A surface that mixes oily and aromatic side chains with polar groups poses an awkward problem. A binder has to push water off the greasy parts without leaving a charge or a backbone amide buried with no partner. Here the surface belonged to an AAA domain-containing protein from Segatella copri, and the binder was a nanobody. Every structure and outcome described below came from a model's prediction, and none from an experiment.

The target sequence, possibly a single domain of the protein: MFNRIIIQELKQWRAKKDRKPLIMLGARQVGKTSVLQKFGEEYFEHCAYFSLNEEEGVCDIFRKTKNPLQIIEQLSYLTSEPILPQKTLLILDEIQDCPEAISAMKYFCEKTPEYVVACAGSLLGLAFGHQGFSFFLIIFNEKKDIWVKRGEEWVKR

The starting nanobody: QVQLQESGGGLVQAGGSLRLSCAASGSISSIFLAGWYRQAPGKQRELVAVILLGVTEYADSVKGRFTISRDNAKNTVYLQMDSLRPEDTAVYYCNARFDGFSTRGYWGQGTQVTVSS

Predicted starting complex, target first:
């Protein structure tokens, strides 16, 4: 039920015309990474996964440039998965460990919206965030309560 | 302008409890994201607990002993601190955001917590 509800929200997010970059925020150990990977495997031709807390070279790419096409090119060297517009789900995990990647998401939204980017992270890391940029947010706790923003309201699913 | 006022600090013996409060005034919105931070002398400020809507997370050093909560009607965030240890001694600060990631966070001025052995 929890995974089904999250998959339903991810499908709706993917279909939005003005899709914002997604961030899944939640308590540790509730399976946000595995749900994103399952979504990528089931609904995309390719799924490219990067962990920003384990792969220092990945965050360095975001430190060097905010240009989405340059970022995609450099990430492509680090994976065997093709990173293609609309066909690849690009997953950036532990996003809180790379504030530069958080900052880059607005440029993906504005300049290359055809690339589908989903992020996952913890609330502890995002307490340092102060960026003036909106994300599509899915938030859940250890009890698997799910919150999604619809318009200006938060809806518990 | 938004102002955050911490209260509830003080001196307590190890094993004791304190409840910190962070009351917000001057905001037209409810608290969206709030956190408690602490800074011991000579150390960097560290995040202790955070709450976003109904979701909470804790630093490993306090998990199971501290509980963050909020009361939206009072625009107030709480930190219940149980089983206090001398290493919990610090100035405790709250930080709050009122309308999502698109606004800056606000800091309180801090409240001292001292845990004696």
């Amino acid at each position: 039920m929890f995974n089904r509800i999250i998959i339903q929200e991810l499908k709706q997010w993917r279909a939005k015309k003005d899709r914002k970059p997604l961030i899944m925020l939640g308590a540790r150990q509730v399976g946000k990474t595995s749900v994103l990977q399952k979504f990528g495997e089931e609904y995309f031709e390719h799924c490219a996964y990067f962990s920003l807390n384990e792969e220092e070279g990945v965050c360095d790419i975001f430190r060097k440039t905010k240009n989405p096409l340059q970022i995609i090119e450099q990430l492509s060297y680090l994976t065997s998965e093709p990173i293609l517009p609309q066909k690849t789900l690009l997953i950036l995990d532990e996003i809180q460990d790379c504030p530069e990647a958080i900052s880059a998401m607005k440029y993906f939204c504005e300049k290359t919206p055809e690339y589908v980017v989903a992020c996952a992270g913890s609330l502890l890391g995002l307490a340092f965030g102060h960026q003036g940029f909106s994300f599509f947010l899915i938030i859940f706790n250890e009890k698997k309560d799910i919150w999604v923003k619809r318009g200006e309201e938060w809806v518990k699913r | 302008q938004v102002q955050l006022q911490e209260s509830g600090g003080g001196l307590v013996q190890a094993g004791g409890s304190l409840r910190l409060s962070c009351a917000a005034s001057g905001s037209i919105s409810s608290i969206f994201l709030a956190g408690w931070y602490r800074q011991a002398p000579g150390k960097q400020r560290e995040l202790v607990a955070v709450i976003l809507l109904g979701v909470t997370e804790y630093a490993d050093s306090v998990k199971g002993r501290f509980t963050i909560s909020r009361d939206n009607a009072k625009n107030t965030v709480y930190l219940q601190m149980d089983s206090l240890r001398p290493e919990d001694t610090a100035v405790y600060y709250c930080n709050a955001r009122f309308d999502g990631f698109s606004t800056r966070g606000y800091w309180g001025q801090g409240t001292q917590v001292t845990v004696s052995s």

Each candidate was made from the best design so far, called the parent sequence. The first carried L53I in the nanobody's CDR2 loop. What L53 touched was unknown, because the starting design could not be placed reliably on the target. The candidate scored about level with its parent and was not kept. Moving a branch along the side chain left the placement just as uncertain.

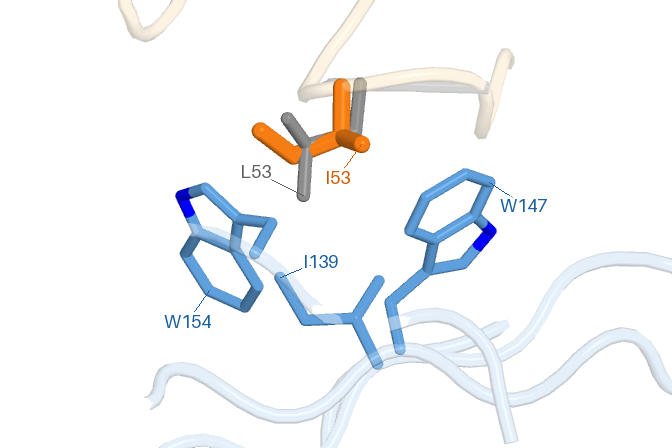
L53I near target I139, W147 and W154, with the old side chain in gray, the new one in orange and target residues in blue. Dashes in these pictures mark polar contacts in a single prediction; the discussion ignores those that don't recur across predictions.

F101H replaced a CDR3 phenylalanine, also of unknown contacts, with a smaller, more polar ring. Predicted affinity hardly moved, and the parent sequence stayed. There was still no dependable structure to interpret.

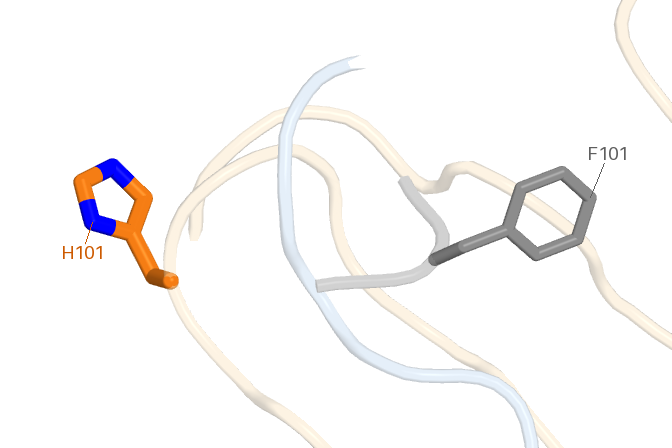
F101H, with the old binder laid onto the new pose and no target residue near enough to draw.

E57D shortened an acidic CDR2 side chain by one carbon, again at a position with no known partners. This swap was predicted to stabilize the complex, and it entered the parent sequence. The nanobody now had a defined position, with D57 lying against target L123 and L124 and hydrogen bonding to their backbone. The shorter side chain probably held its carboxylate at a better distance from the backbone amides, with less flexibility to lose.

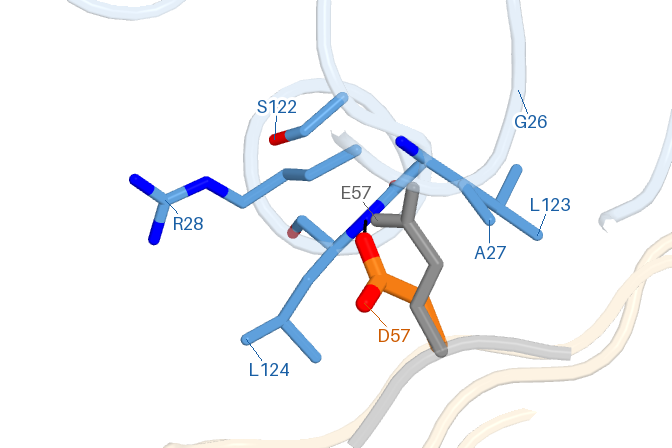
E57D among target G26, A27, R28, S122, L123 and L124.

Next, D57F put an aromatic ring in place of the aspartate that bonded to that backbone. Predicted affinity fell sharply, and the candidate was discarded. Its placement was no longer trustworthy. A phenylalanine might seem a natural neighbor for leucines, but it cannot replace a carboxylate's hydrogen bonds. Taken with the glutamate result, this suggested that the spot needed an acceptor with a short reach.

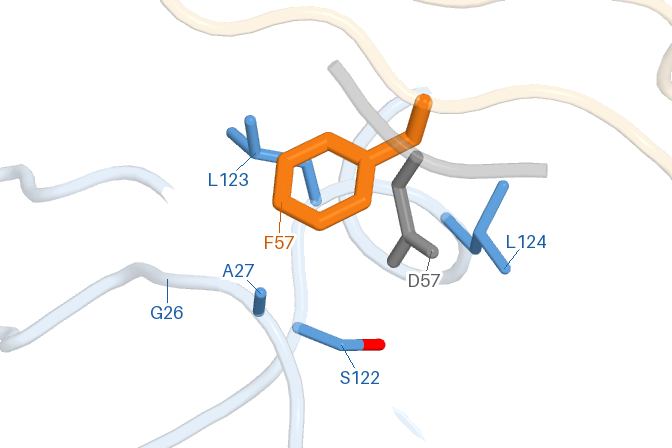
D57F beside target G26, A27, S122, L123 and L124.

I51G removed a CDR2 side chain that made no consistent contact with the target. The candidate scored below the parent sequence, so I51 stayed. No clear binding mode emerged, and lost contacts could not explain the result. This position usually faces a nanobody's own core, so glycine may have loosened the support beneath the loop.

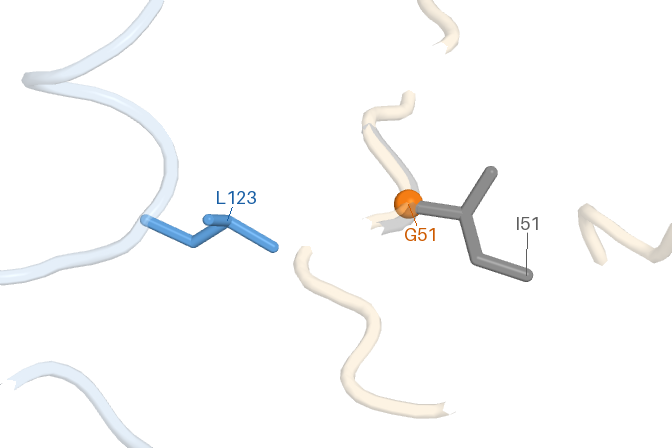
I51G, shown with target L123.

Another candidate combined I51V, V55P and F101I. While I51 had no steady partner, V55 rested against target L123, I139, F140 and N141, and F101 against target L25, A127 and L137. Together the swaps were expected to hurt, and none was retained. The model could not settle on a complex. Proline may have bent CDR2, or the smaller side chains at 51 and 101 may have left gaps, but their effects could not be separated.

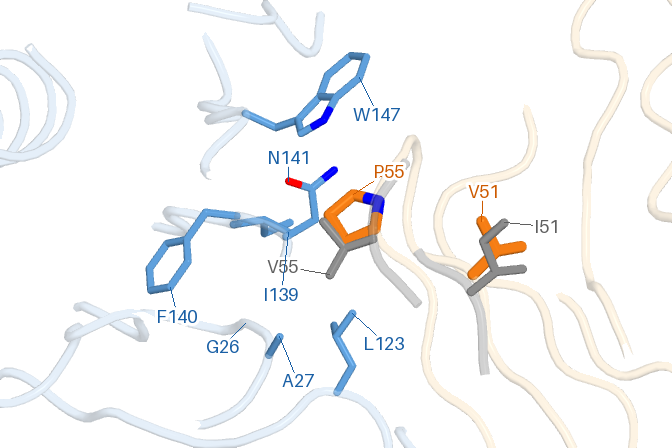
V55P and I51V, with target residues including L123, I139, F140 and N141.

T56A, R97I and R104N were also tried together. In CDR2, T56 grazed target A27 and L123. In CDR3, R97 lay against target F128 and hydrogen bonded to its backbone, while R104 only brushed target Q131. The set was predicted to destabilize the complex and was dropped. The new arrangement was too uncertain to read. R97 had the most evident interaction to lose, although no candidate tested it alone.

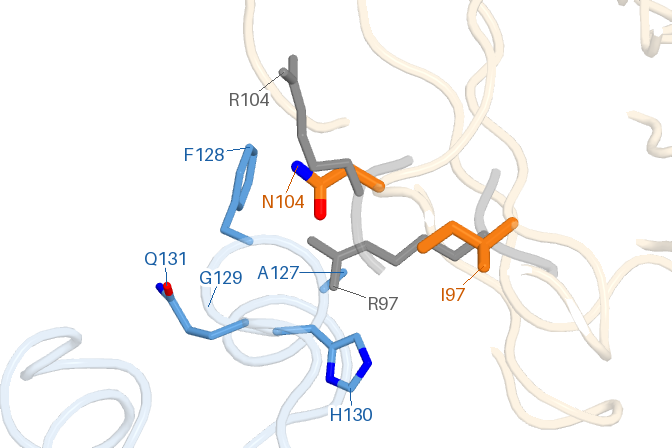
R97I and R104N by the target stretch from A127 to Q131.

In CDR1, F32Q exchanged a ring that leaned on target W154 for a polar amide. Predicted affinity rose, and this candidate became the parent sequence. Q32 only skimmed W154, but the nanobody's L52 now packed against that tryptophan, while its V50 lost contact with target A127. Removing the ring may have let CDR2 settle closer to W154. An aromatic contact that looks attractive can still be worth giving up.

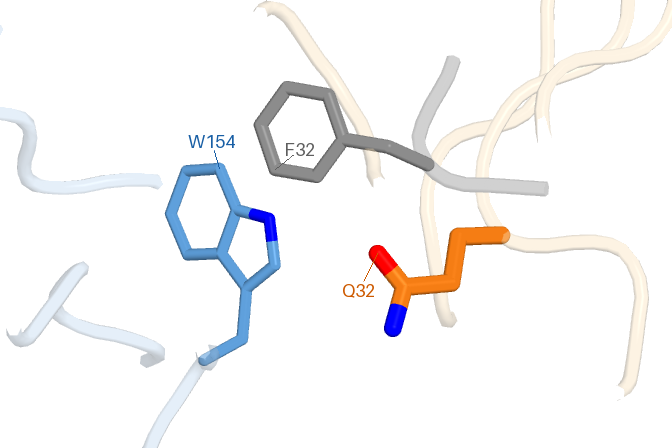
F32Q next to target W154.

The following candidate carried L33P, G54P and Y58N. L33 in CDR1 had covered target A127 and F128, the backbone of G54 had hydrogen bonded to target N141, and Y58 had lightly touched target L124. It scored far below the parent sequence, which was left unchanged. P33 kept F128 but lost A127, P54 met target W147 but lacked the bond to N141, and N58 remained marginal. Proline restricts the backbone and has no amide hydrogen, so either loop could have suffered.

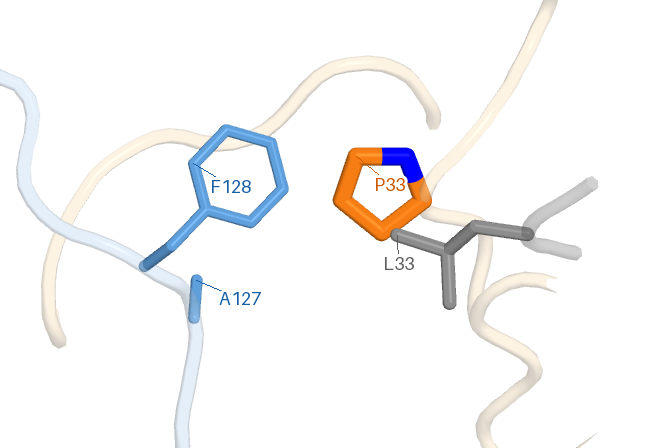
L33P with target A127 and F128.

L52E, L53I and S102L came next. L52 had sat against target L123, I139 and W154, and L53 against target W147 and W154, while S102 had no regular partner. The combination was expected to reduce affinity and was set aside. E52 still touched L123 and W154 and even hydrogen bonded to the tryptophan, but it lost I139, and the nanobody's D57 stopped packing against L123. I53 kept the same neighbors, and L102 reached target H130. A plausible cost was stripping water from a charged glutamate in an oily spot, which the new hydrogen bond may not have repaid.

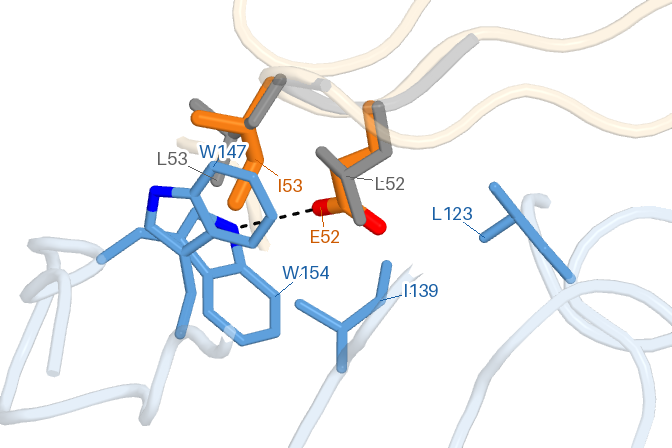
L52E and L53I facing target L123, I139, W147 and W154.

A further candidate joined L33S, A59L and F101P. L33 had contacted target A127 and F128, A59 had just reached target L124, and F101 had nestled against target L25, A127 and L137. Predicted affinity fell steeply, so the parent sequence stood. Neither S33 nor P101 held a steady contact, and L59 added nothing apparent. Elsewhere, the nanobody's L47 came away from F128 and its L52 from target W154. Losing large hydrophobic side chains from CDR1 and CDR3 at once probably loosened the wider interface.

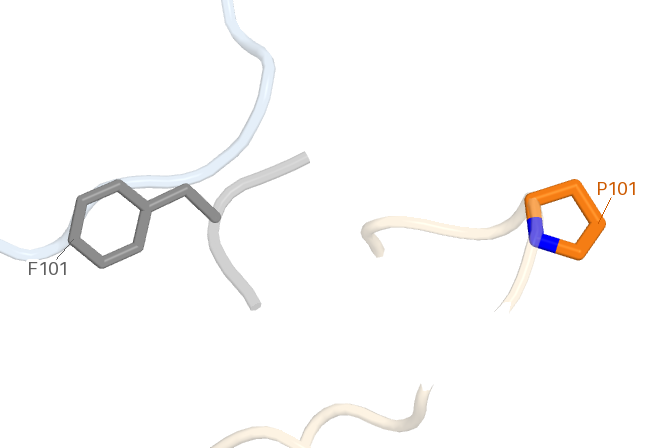
F101P, with the old binder superimposed on the new pose and no target residue within drawing distance.

L52W, made alone, enlarged the leucine that touched target L123, I139 and W154. It scored below the parent sequence and was not carried forward. W52 kept those partners and added target L25 and A127, and the backbone of the nanobody's L53 gained a hydrogen bond to target W147. However, G54 lost its backbone bond to target N141, and V55 slipped off W147. The bulky indole seemed to win its extra contacts by displacing the rest of the loop.

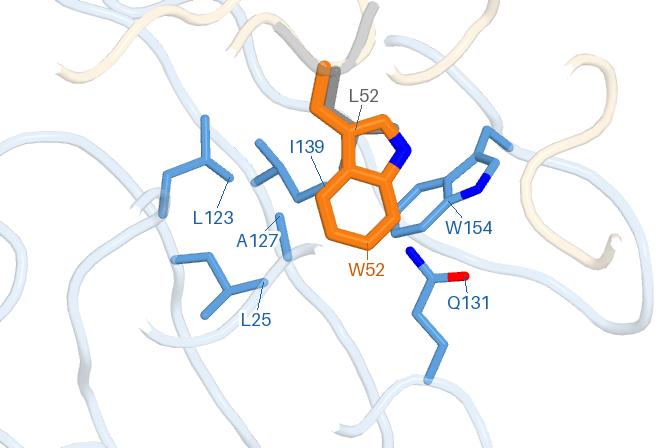
L52W amid target L25, L123, A127, Q131, I139 and W154.

L52F, G54D and D99E changed that same leucine, the glycine bonded to target N141, and a CDR3 aspartate with no lasting contact. These swaps were expected to enhance affinity greatly, and all three joined the parent sequence. F52 kept target L123, I139 and W154 and added W147. D54 packed against and hydrogen bonded to N141 and W147, and formed a salt bridge with target K156. E99 still had no steady partner. The nanobody's F101 gained L123, I139 and W154, although V55 lost W147. Phenylalanine may have filled the space without tryptophan's crowding while aspartate satisfied the polar rim, but no single swap could be given the credit.

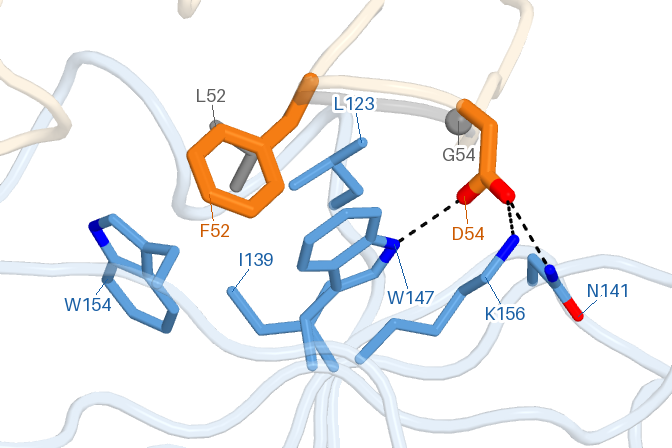
L52F and G54D with target L123, I139, N141, W147, W154 and K156.

G35R placed a long, charged side chain where a CDR1 glycine had made only glancing contact with target F128. It was predicted to destabilize the complex severely, and glycine was kept. No credible docking remained. Arginine probably did not fit in the space that glycine had left open for the target's ring.

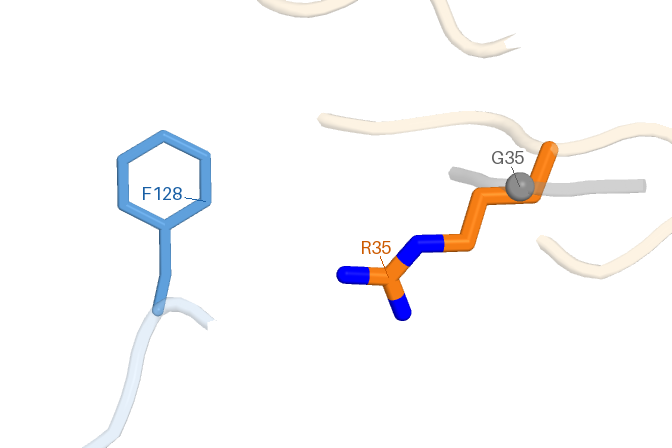
G35R beside target F128.

L33I, F52S and N95Y formed another candidate. L33 had pressed on target A127 and F128, F52 on target L123, I139, W147 and W154, and N95 had scarcely reached F128. The trio was expected to hurt badly and was rejected. With no reliable structure, the cause was uncertain. Serine likely left a hollow where the ring had been, and the other swaps may have crowded F128.

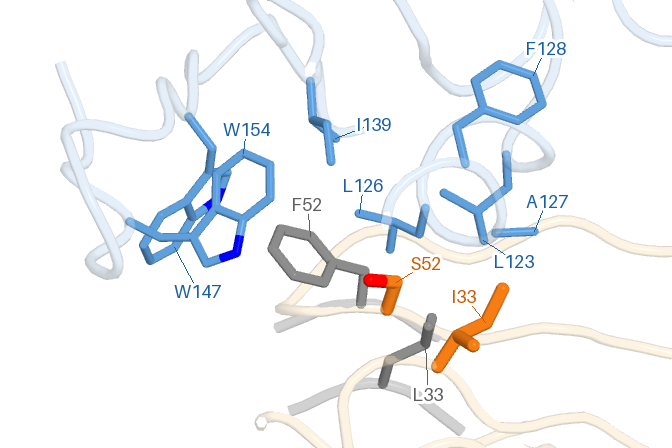
F52S and L33I, with target residues including L123, A127, F128, I139, W147 and W154.

The best design overall carried F32Q, L52F, G54D, E57D and D99E. It scored far above the starting nanobody and had a confidently modelled interface.

Its sequence: QVQLQESGGGLVQAGGSLRLSCAASGSISSIQLAGWYRQAPGKQRELVAVIFLDVTDYADSVKGRFTISRDNAKNTVYLQMDSLRPEDTAVYYCNARFEGFSTRGYWGQGTQVTVSS

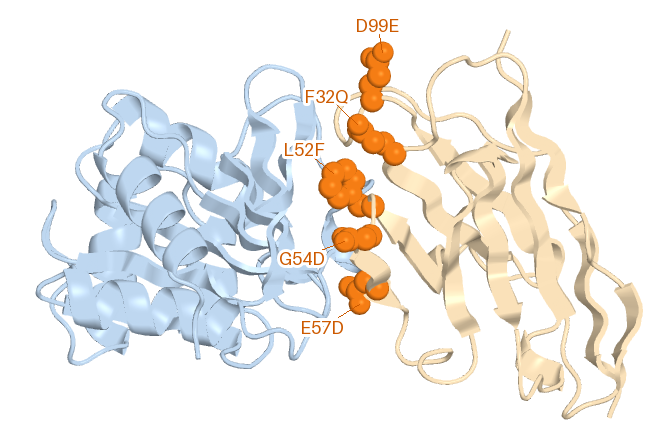
The whole final complex, with the target in pale blue, the binder in pale orange and side chains that differ from the start as orange spheres.

The predictions favored a hydrophobic center with short acidic side chains at its edges, much of it supplied by CDR2. The nanobody's F52, L53 and V55, joined by F101 from CDR3, covered the target patch around L123, I139, W147 and W154. Its L33, L47, V50 and R97 gathered around target F128. At one edge, aspartate at 57 met the backbone of target L123 and L124 and was preferred to both glutamate and phenylalanine. At the other, aspartate at 54 met target N141, W147 and K156, though its value was seen only in combination.

The predictions also favored glutamine over phenylalanine at binder position 32, and keeping glycine at 35 and isoleucine at 51. They went against tryptophan at 52, and against combinations that made 52 polar, put prolines in the contacting loops, or stripped the hydrophobic side chains from 33 and 101. Added bulk was best tolerated when the hydrogen bonds around it survived.